Scientist: What is the target?

Colleague: A DUF5915 domain-containing protein from Actinomycetes, possibly just one domain of it. The site spans two helical stretches and nearby loops. Nothing here has been tested experimentally; structures and binding effects alike are predictions.

Scientist: The target sequence is: MPHPFDVVRVVQNARREAGLDVSDRIALTIAVPEGISATIETHNAYIAHETLAKSIAVKDSLGDGYTGTVGDGHEIRVSVTKVD

Our starting minibinder, 86 residues long, is: PSLPEQIKEEQRKLQGLVDERNELKLKLSAIYMALKAAKGDEKAEAELNKARREVEADIEAVSAEIRADLFVVDALKAELKALEAQ

A model of the two together, with the target as the first chain:
Amino acid sequence: MPHPFDVVRVVQNARREAGLDVSDRIALTIAVPEGISATIETHNAYIAHETLAKSIAVKDSLGDGYTGTVGDGHEIRVSVTKVD
Amino acid sequence: PSLPEQIKEEQRKLQGLVDERNELKLKLSAIYMALKAAKGDEKAEAELNKARREVEADIEAVSAEIRADLFVVDALKAELKALEAQ
Repeated sequence: MPHPFDVVRVVQNARREAGLDVSDRIALTIAVPEGISATIETHNAYIAHETLAKSIAVKDSLGDGYTGTVGDGHEIRVSVTKVD
Repeated sequence: PSLPEQIKEEQRKLQGLVDERNELKLKLSAIYMALKAAKGDEKAEAELNKARREVEADIEAVSAEIRADLFVVDALKAELKALEAQ
């Protein structure tokens, strides 16, 4: 199972690619294979606090977004949207 | 300095704290790798676990500083927004 550090890293890269400031809050959507969703659920608060996400939505897929790898090369996709 | 300048200065400080936390997380990952390699060596494991706990404490301390600086940034942004509404 991937460590939540990996998920946070992918989200932080997505924030940077979107041009967000370090203090910006986001709405976070994560598309993961079923086996990875348990990591997201278990570490929801940690991921939210570390990425400044006001919400985290988990989906089976995303049509567009930032793609990163976690754990042993498992692909995830994230979408970040700046929120006030 | 102006509010926008104060905000940028605090954001630079915040970025530095985030970078420090990221470096500590890398150090923690290296300790986990060393623990895996030292499996069965009780003395090495004890030393590594002590180092792990110290790094974990440092991460928590930096995380607290990050939360405090975020509060400052939020307050400055609110002040600027209020002035711009006048």

How do they meet?

Colleague: On the binder's first helix, Q11, L14 and Q15 meet the target's V22–S23 loop, R21 and K25 pair with target E50, and K25 and L28 touch target F5. On its second helix, L70 rests against target S23 and L52, while D74 and K77 form salt bridges with target R25 and D24.

Scientist: With that as the template, how would you classify the binder swaps L28→F/D74→I?

Colleague: Strongly enhancing for predicted affinity. F28 reaches target H3 as well as F5, plausibly a good aromatic fit, while I74 gives up the bridge to R25. Binder Q15 and D19 also pick up target R16. Neither swap can take sole credit, and both enter the template.

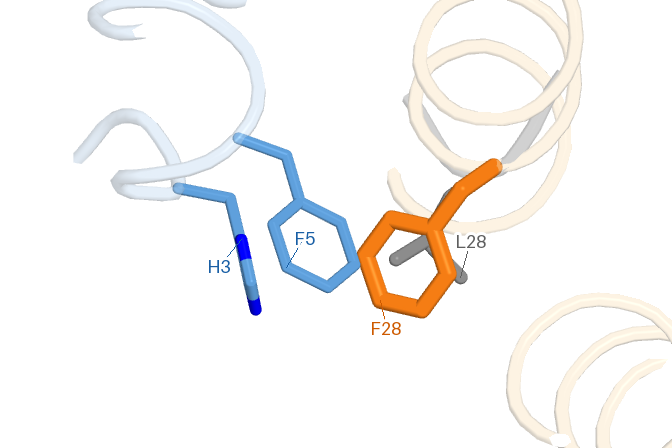
L28→F by target H3 and F5, with the old binder overlaid on the new pose (old side chain gray, new orange, target residues blue). Dashes in these pictures mark polar contacts in a single prediction; the text follows the consensus of the predictions, so the two can differ.

Scientist: Does L26→E gain or lose affinity?

Colleague: It is predicted to lose a great deal. L26, on the first helix, lies against target R9, and with glutamate the binder cannot be placed reliably. An acid near arginine sounds attractive, but this spot may need nonpolar contact with the arginine's long stem.

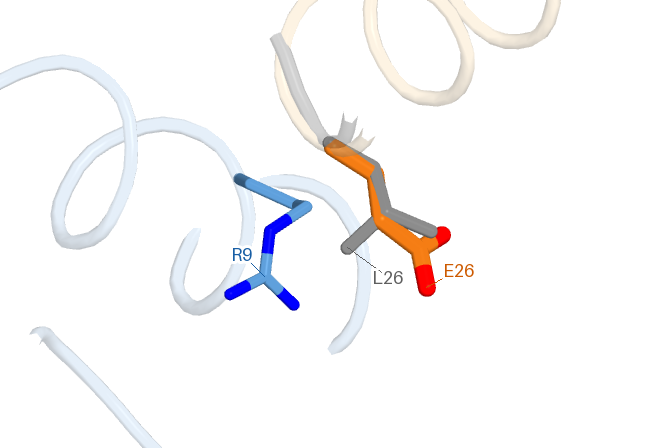
L26→E beside target R9.

Scientist: What happens if we go with L26→Q/F28→L?

Colleague: Predicted binding gets much weaker. The swaps alter the residues touching target R9, H3 and F5, and no dependable binding arrangement emerges. Either could be responsible.

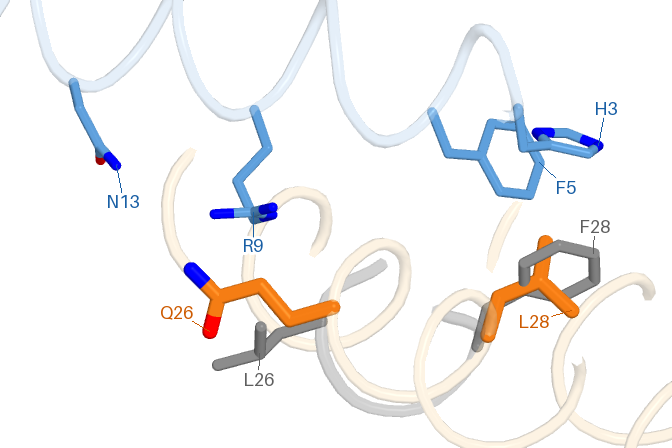
F28→L and L26→Q near target H3, F5, R9 and N13, with the variant overlaid on the earlier pose.

Scientist: Assume V18→F. Is binding predicted to drop?

Colleague: Yes, it drops. At this first-helix position, phenylalanine touches target Q12 and V22 just as valine does, but binder K25 loses its bridge to E50. Perhaps the extra bulk nudges the helix.

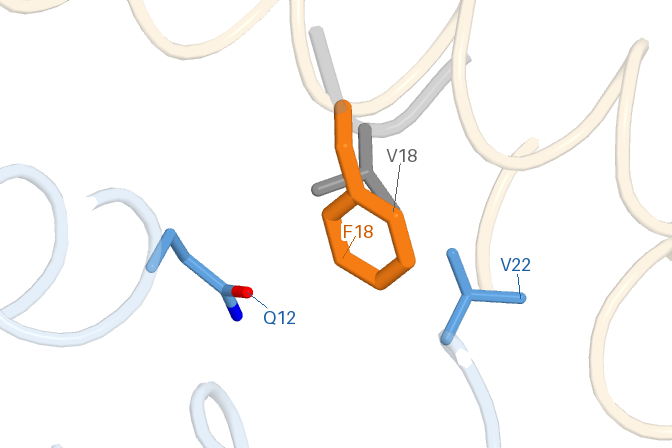
V18→F beside target Q12 and V22.

Scientist: Does K25→S/L26→E/F28→M bind more strongly than the template?

Colleague: No, modelled binding weakens sharply. S25 hydrogen-bonds to target D6, R9 and the F5 backbone, but lysine's links to Y46 and E50 disappear. E26 only grazes R9, and M28 finds no lasting partner. The new hydrogen bonds apparently cannot make up for those losses.

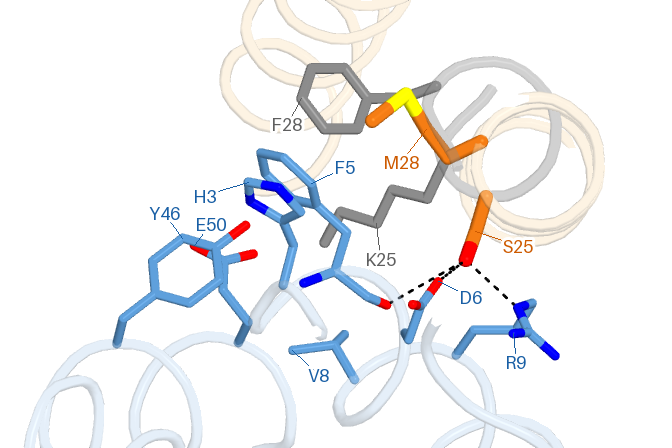
K25→S and F28→M near target H3, F5, D6, V8, R9, Y46 and E50.

Scientist: How would you classify F28→L alone?

Colleague: Highly detrimental, by prediction. Without the ring against target H3 and F5, the binder's position becomes uncertain. This template seems to depend on that contact, so F28 stays.

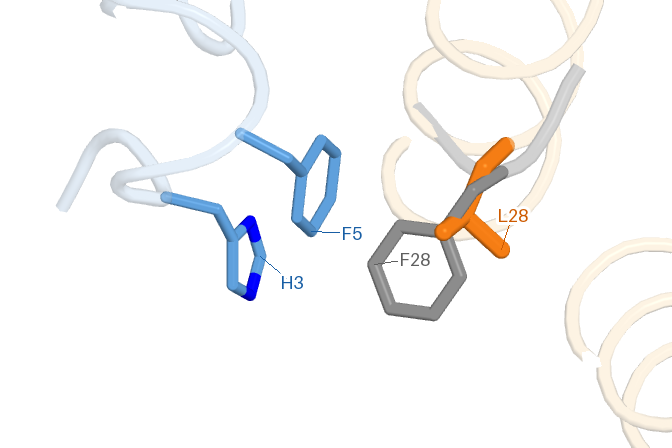
F28→L beside target H3 and F5.

Scientist: Tell me whether F28→W gains or loses affinity.

Colleague: It loses heavily in the prediction, and no trustworthy complex forms. Tryptophan may be too large for the space phenylalanine fills by target H3 and F5, though there are no contacts to confirm that.

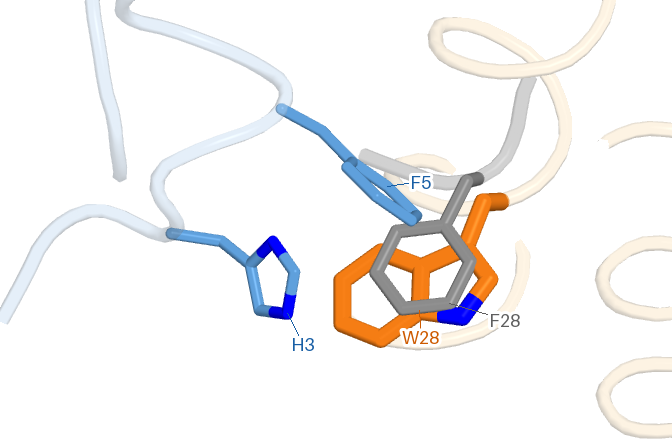
F28→W beside target H3 and F5.

Scientist: What happens with K25→F/S63→K/I74→D?

Colleague: Predicted binding improves greatly. F25 trades lysine's polar links to target Y46 and E50 for a seat against F5, V8 and R9, a surface that should suit a nonpolar ring. On the second helix, K63 reaches E50 where serine had no steady partner, and D74 restores the bridge to R25. Binder R21 adds a hydrogen bond to the E50 backbone. Their separate shares are unknown, and all three swaps join the template.

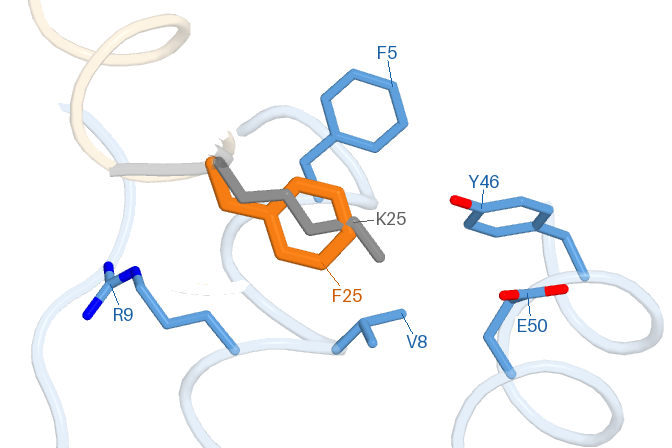
K25→F near target F5, V8, R9, Y46 and E50.

Scientist: Suppose we introduce R21→H/F25→I/L26→K. Is binding expected to drop?

Colleague: Yes, steeply. H21 only brushes target V8 and E50, losing arginine's salt bridge and backbone bond. I25 keeps F5 and R9 but misses V8. K26 scarcely meets R9, perhaps because like charges repel. Binder N22 also lets go of R9 and N13, so the losses run along the first helix.

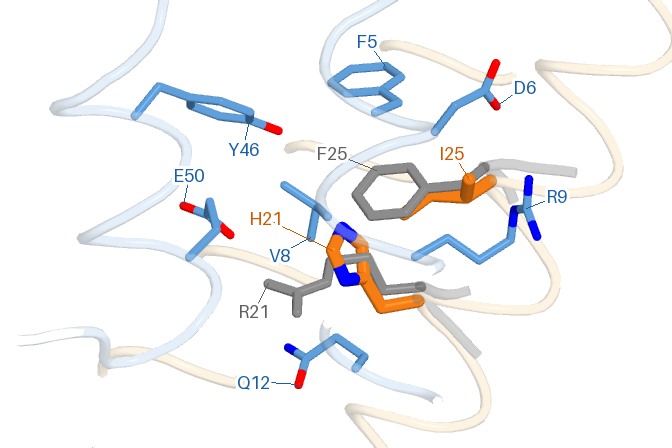
F25→I and R21→H near target F5, D6, V8, R9, Q12, Y46 and E50.

Scientist: Does F28→Y/I59→F/L70→A bring stronger binding?

Colleague: No, it is predicted to be far weaker, with no reliable placement. In the template, F28 and the second helix's I59 both touch target F5, and L70 meets S23 and L52. The candidate may crowd one patch while hollowing out the other, but I cannot separate those effects.

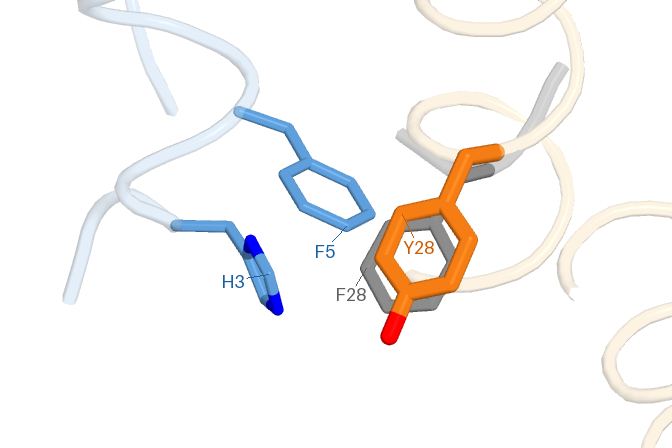
F28→Y beside target H3 and F5.

Scientist: Is N22→D enhancing, neutral or detrimental?

Colleague: Detrimental to predicted affinity. N22, on the first helix, rests on target R9 and hydrogen-bonds to N13. Aspartate instead touches Q12 and forms a salt bridge with R16, while binder Q15 loses R16 and V18 loses Q12. The new charge pair seems to displace more useful contacts.

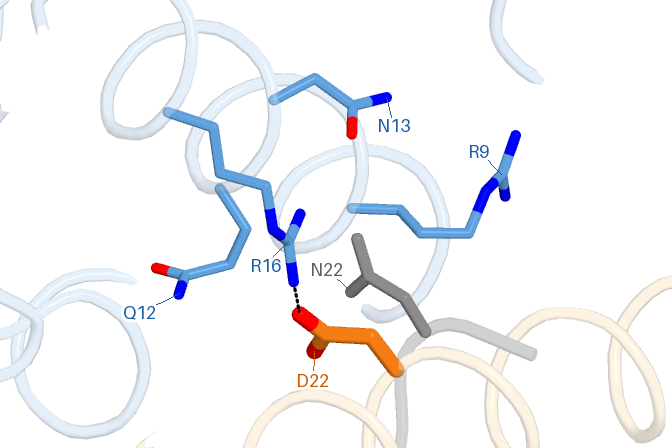
N22→D among target R9, Q12, N13 and R16.

Scientist: On the current template, does F28→L gain or lose affinity?

Colleague: It is predicted to gain. L28 keeps target F5 but releases H3, and binder Y32 moves against F5. Binder I59 loses F5 and M33 loses D72, so the contacts alone don't explain the gain. The same swap hurt badly before K25→F/S63→K/I74→D; perhaps F25 now covers F5 well enough that a smaller neighbor fits better. L28 goes into the template.

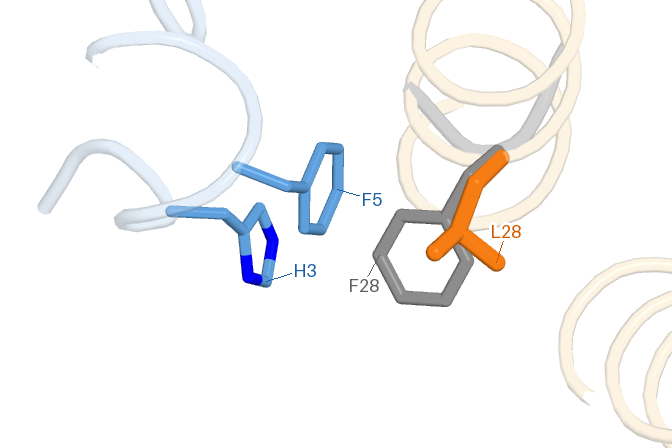
F28→L next to target H3 and F5.

Scientist: What happens if we take R21→Y/K77→N?

Colleague: Modelled binding gets far weaker, and the binder has no convincing position. R21's hold on target E50 and K77's hydrogen bond to S23 both come from long, positive side chains. The replacements lack that charge and may lack the reach, though either swap could dominate.

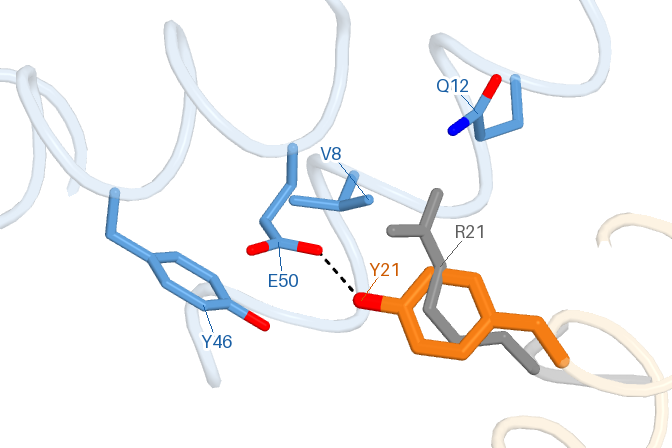
R21→Y near target V8, Q12, Y46 and E50.

Scientist: Assume F25→V/K36→N. Does predicted binding drop?

Colleague: Yes, by a lot. V25 touches only target F5, leaving V8 and R9. Farther along the first helix, N36 loses lysine's salt bridge to target D72. Binder Q11, Q15 and V18 shed contacts too, suggesting that the shorter side chains let the helix shift.

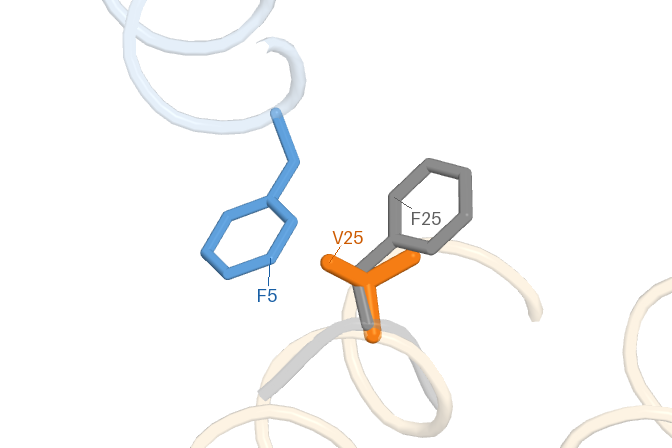
F25→V beside target F5, with the old binder overlaid on the new pose.

Scientist: Does F25→W/L28→F bind more strongly than the template?

Colleague: No, it is expected to be much weaker. W25 lies against target H3 and F5, away from V8 and R9, and F28 just skims H3. Binder V18 loses Q12 and V22, and Q15 loses R16. The two rings may compete for room, so I wouldn't blame tryptophan alone.

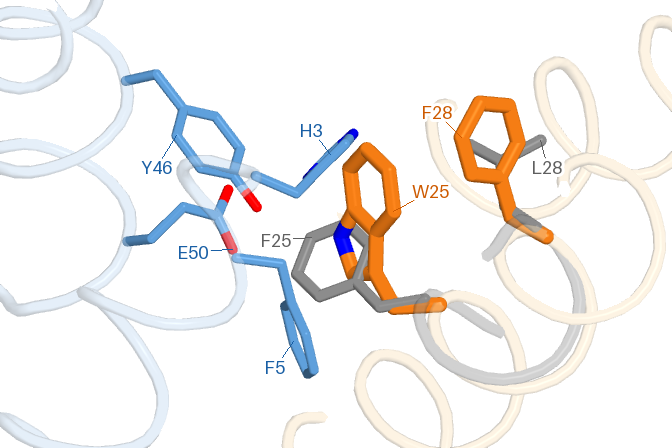
F25→W and L28→F near target H3, F5, Y46 and E50, with the old binder overlaid on the new pose.

Scientist: How would you classify L70→Y?

Colleague: Strongly detrimental in the prediction. Leucine nestles against target S23, R25 and L52. Tyrosine keeps S23 and L52 and hydrogen-bonds to the V22 backbone, but loses R25. A compact nonpolar side chain probably fits these loops better.

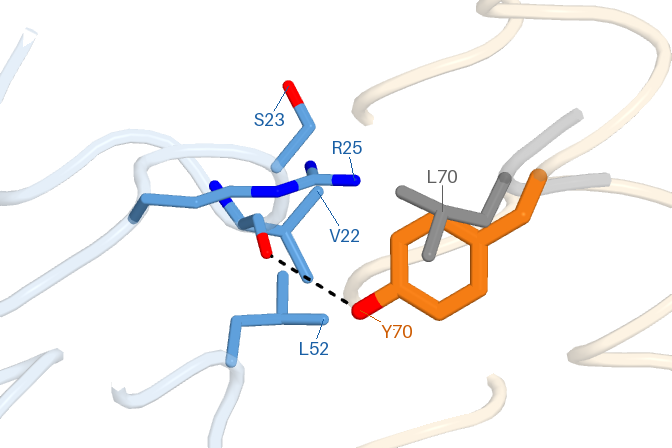
L70→Y among target V22, S23, R25 and L52.

Scientist: Which design comes out best overall?

Colleague: The template as it stands after F28→L. Its modelled interface is confident, and it is predicted to bind far better than the start. Positions 28 and 74 are back to their original residues, leaving K25→F/S63→K as the net change.

Its sequence is: PSLPEQIKEEQRKLQGLVDERNELFLKLSAIYMALKAAKGDEKAEAELNKARREVEADIEAVKAEIRADLFVVDALKAELKALEAQ

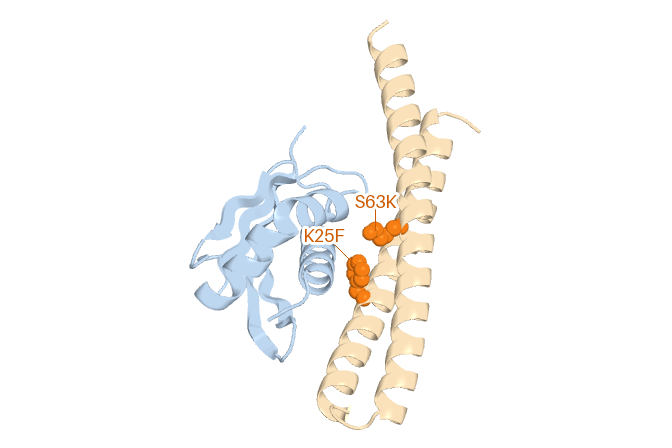
The final complex, with the target pale blue, the binder pale orange and side chains that differ from the start as orange spheres.

Scientist: So what does this target want from a binder?

Colleague: The predictions favor nonpolar cover over target F5, V8 and R9, with binder F25 at the center, L26 against R9, and L28 and Y32 by F5. Position 28 depends on context: leucine is preferred in the template carrying F25, phenylalanine in the earlier one carrying K25. They also favor a small V18 by target Q12 and V22, a neutral N22 by R9 and N13, and a compact L70 by S23, R25 and L52.

Around that core, the best model pairs binder R21 and K63 with target E50, K36 with D72, D19 with R16 and D74 with R25, while K77 hydrogen-bonds to S23. None of those is tested by a lone swap.

The predictions argue against acids at binder positions 22 and 26, phenylalanine at 18, tryptophan at 28 and tyrosine at 70. Every candidate that replaces F25 also fares badly, though always alongside other swaps. Here, a new hydrogen bond or salt bridge is a poor predicted trade when it costs existing packing.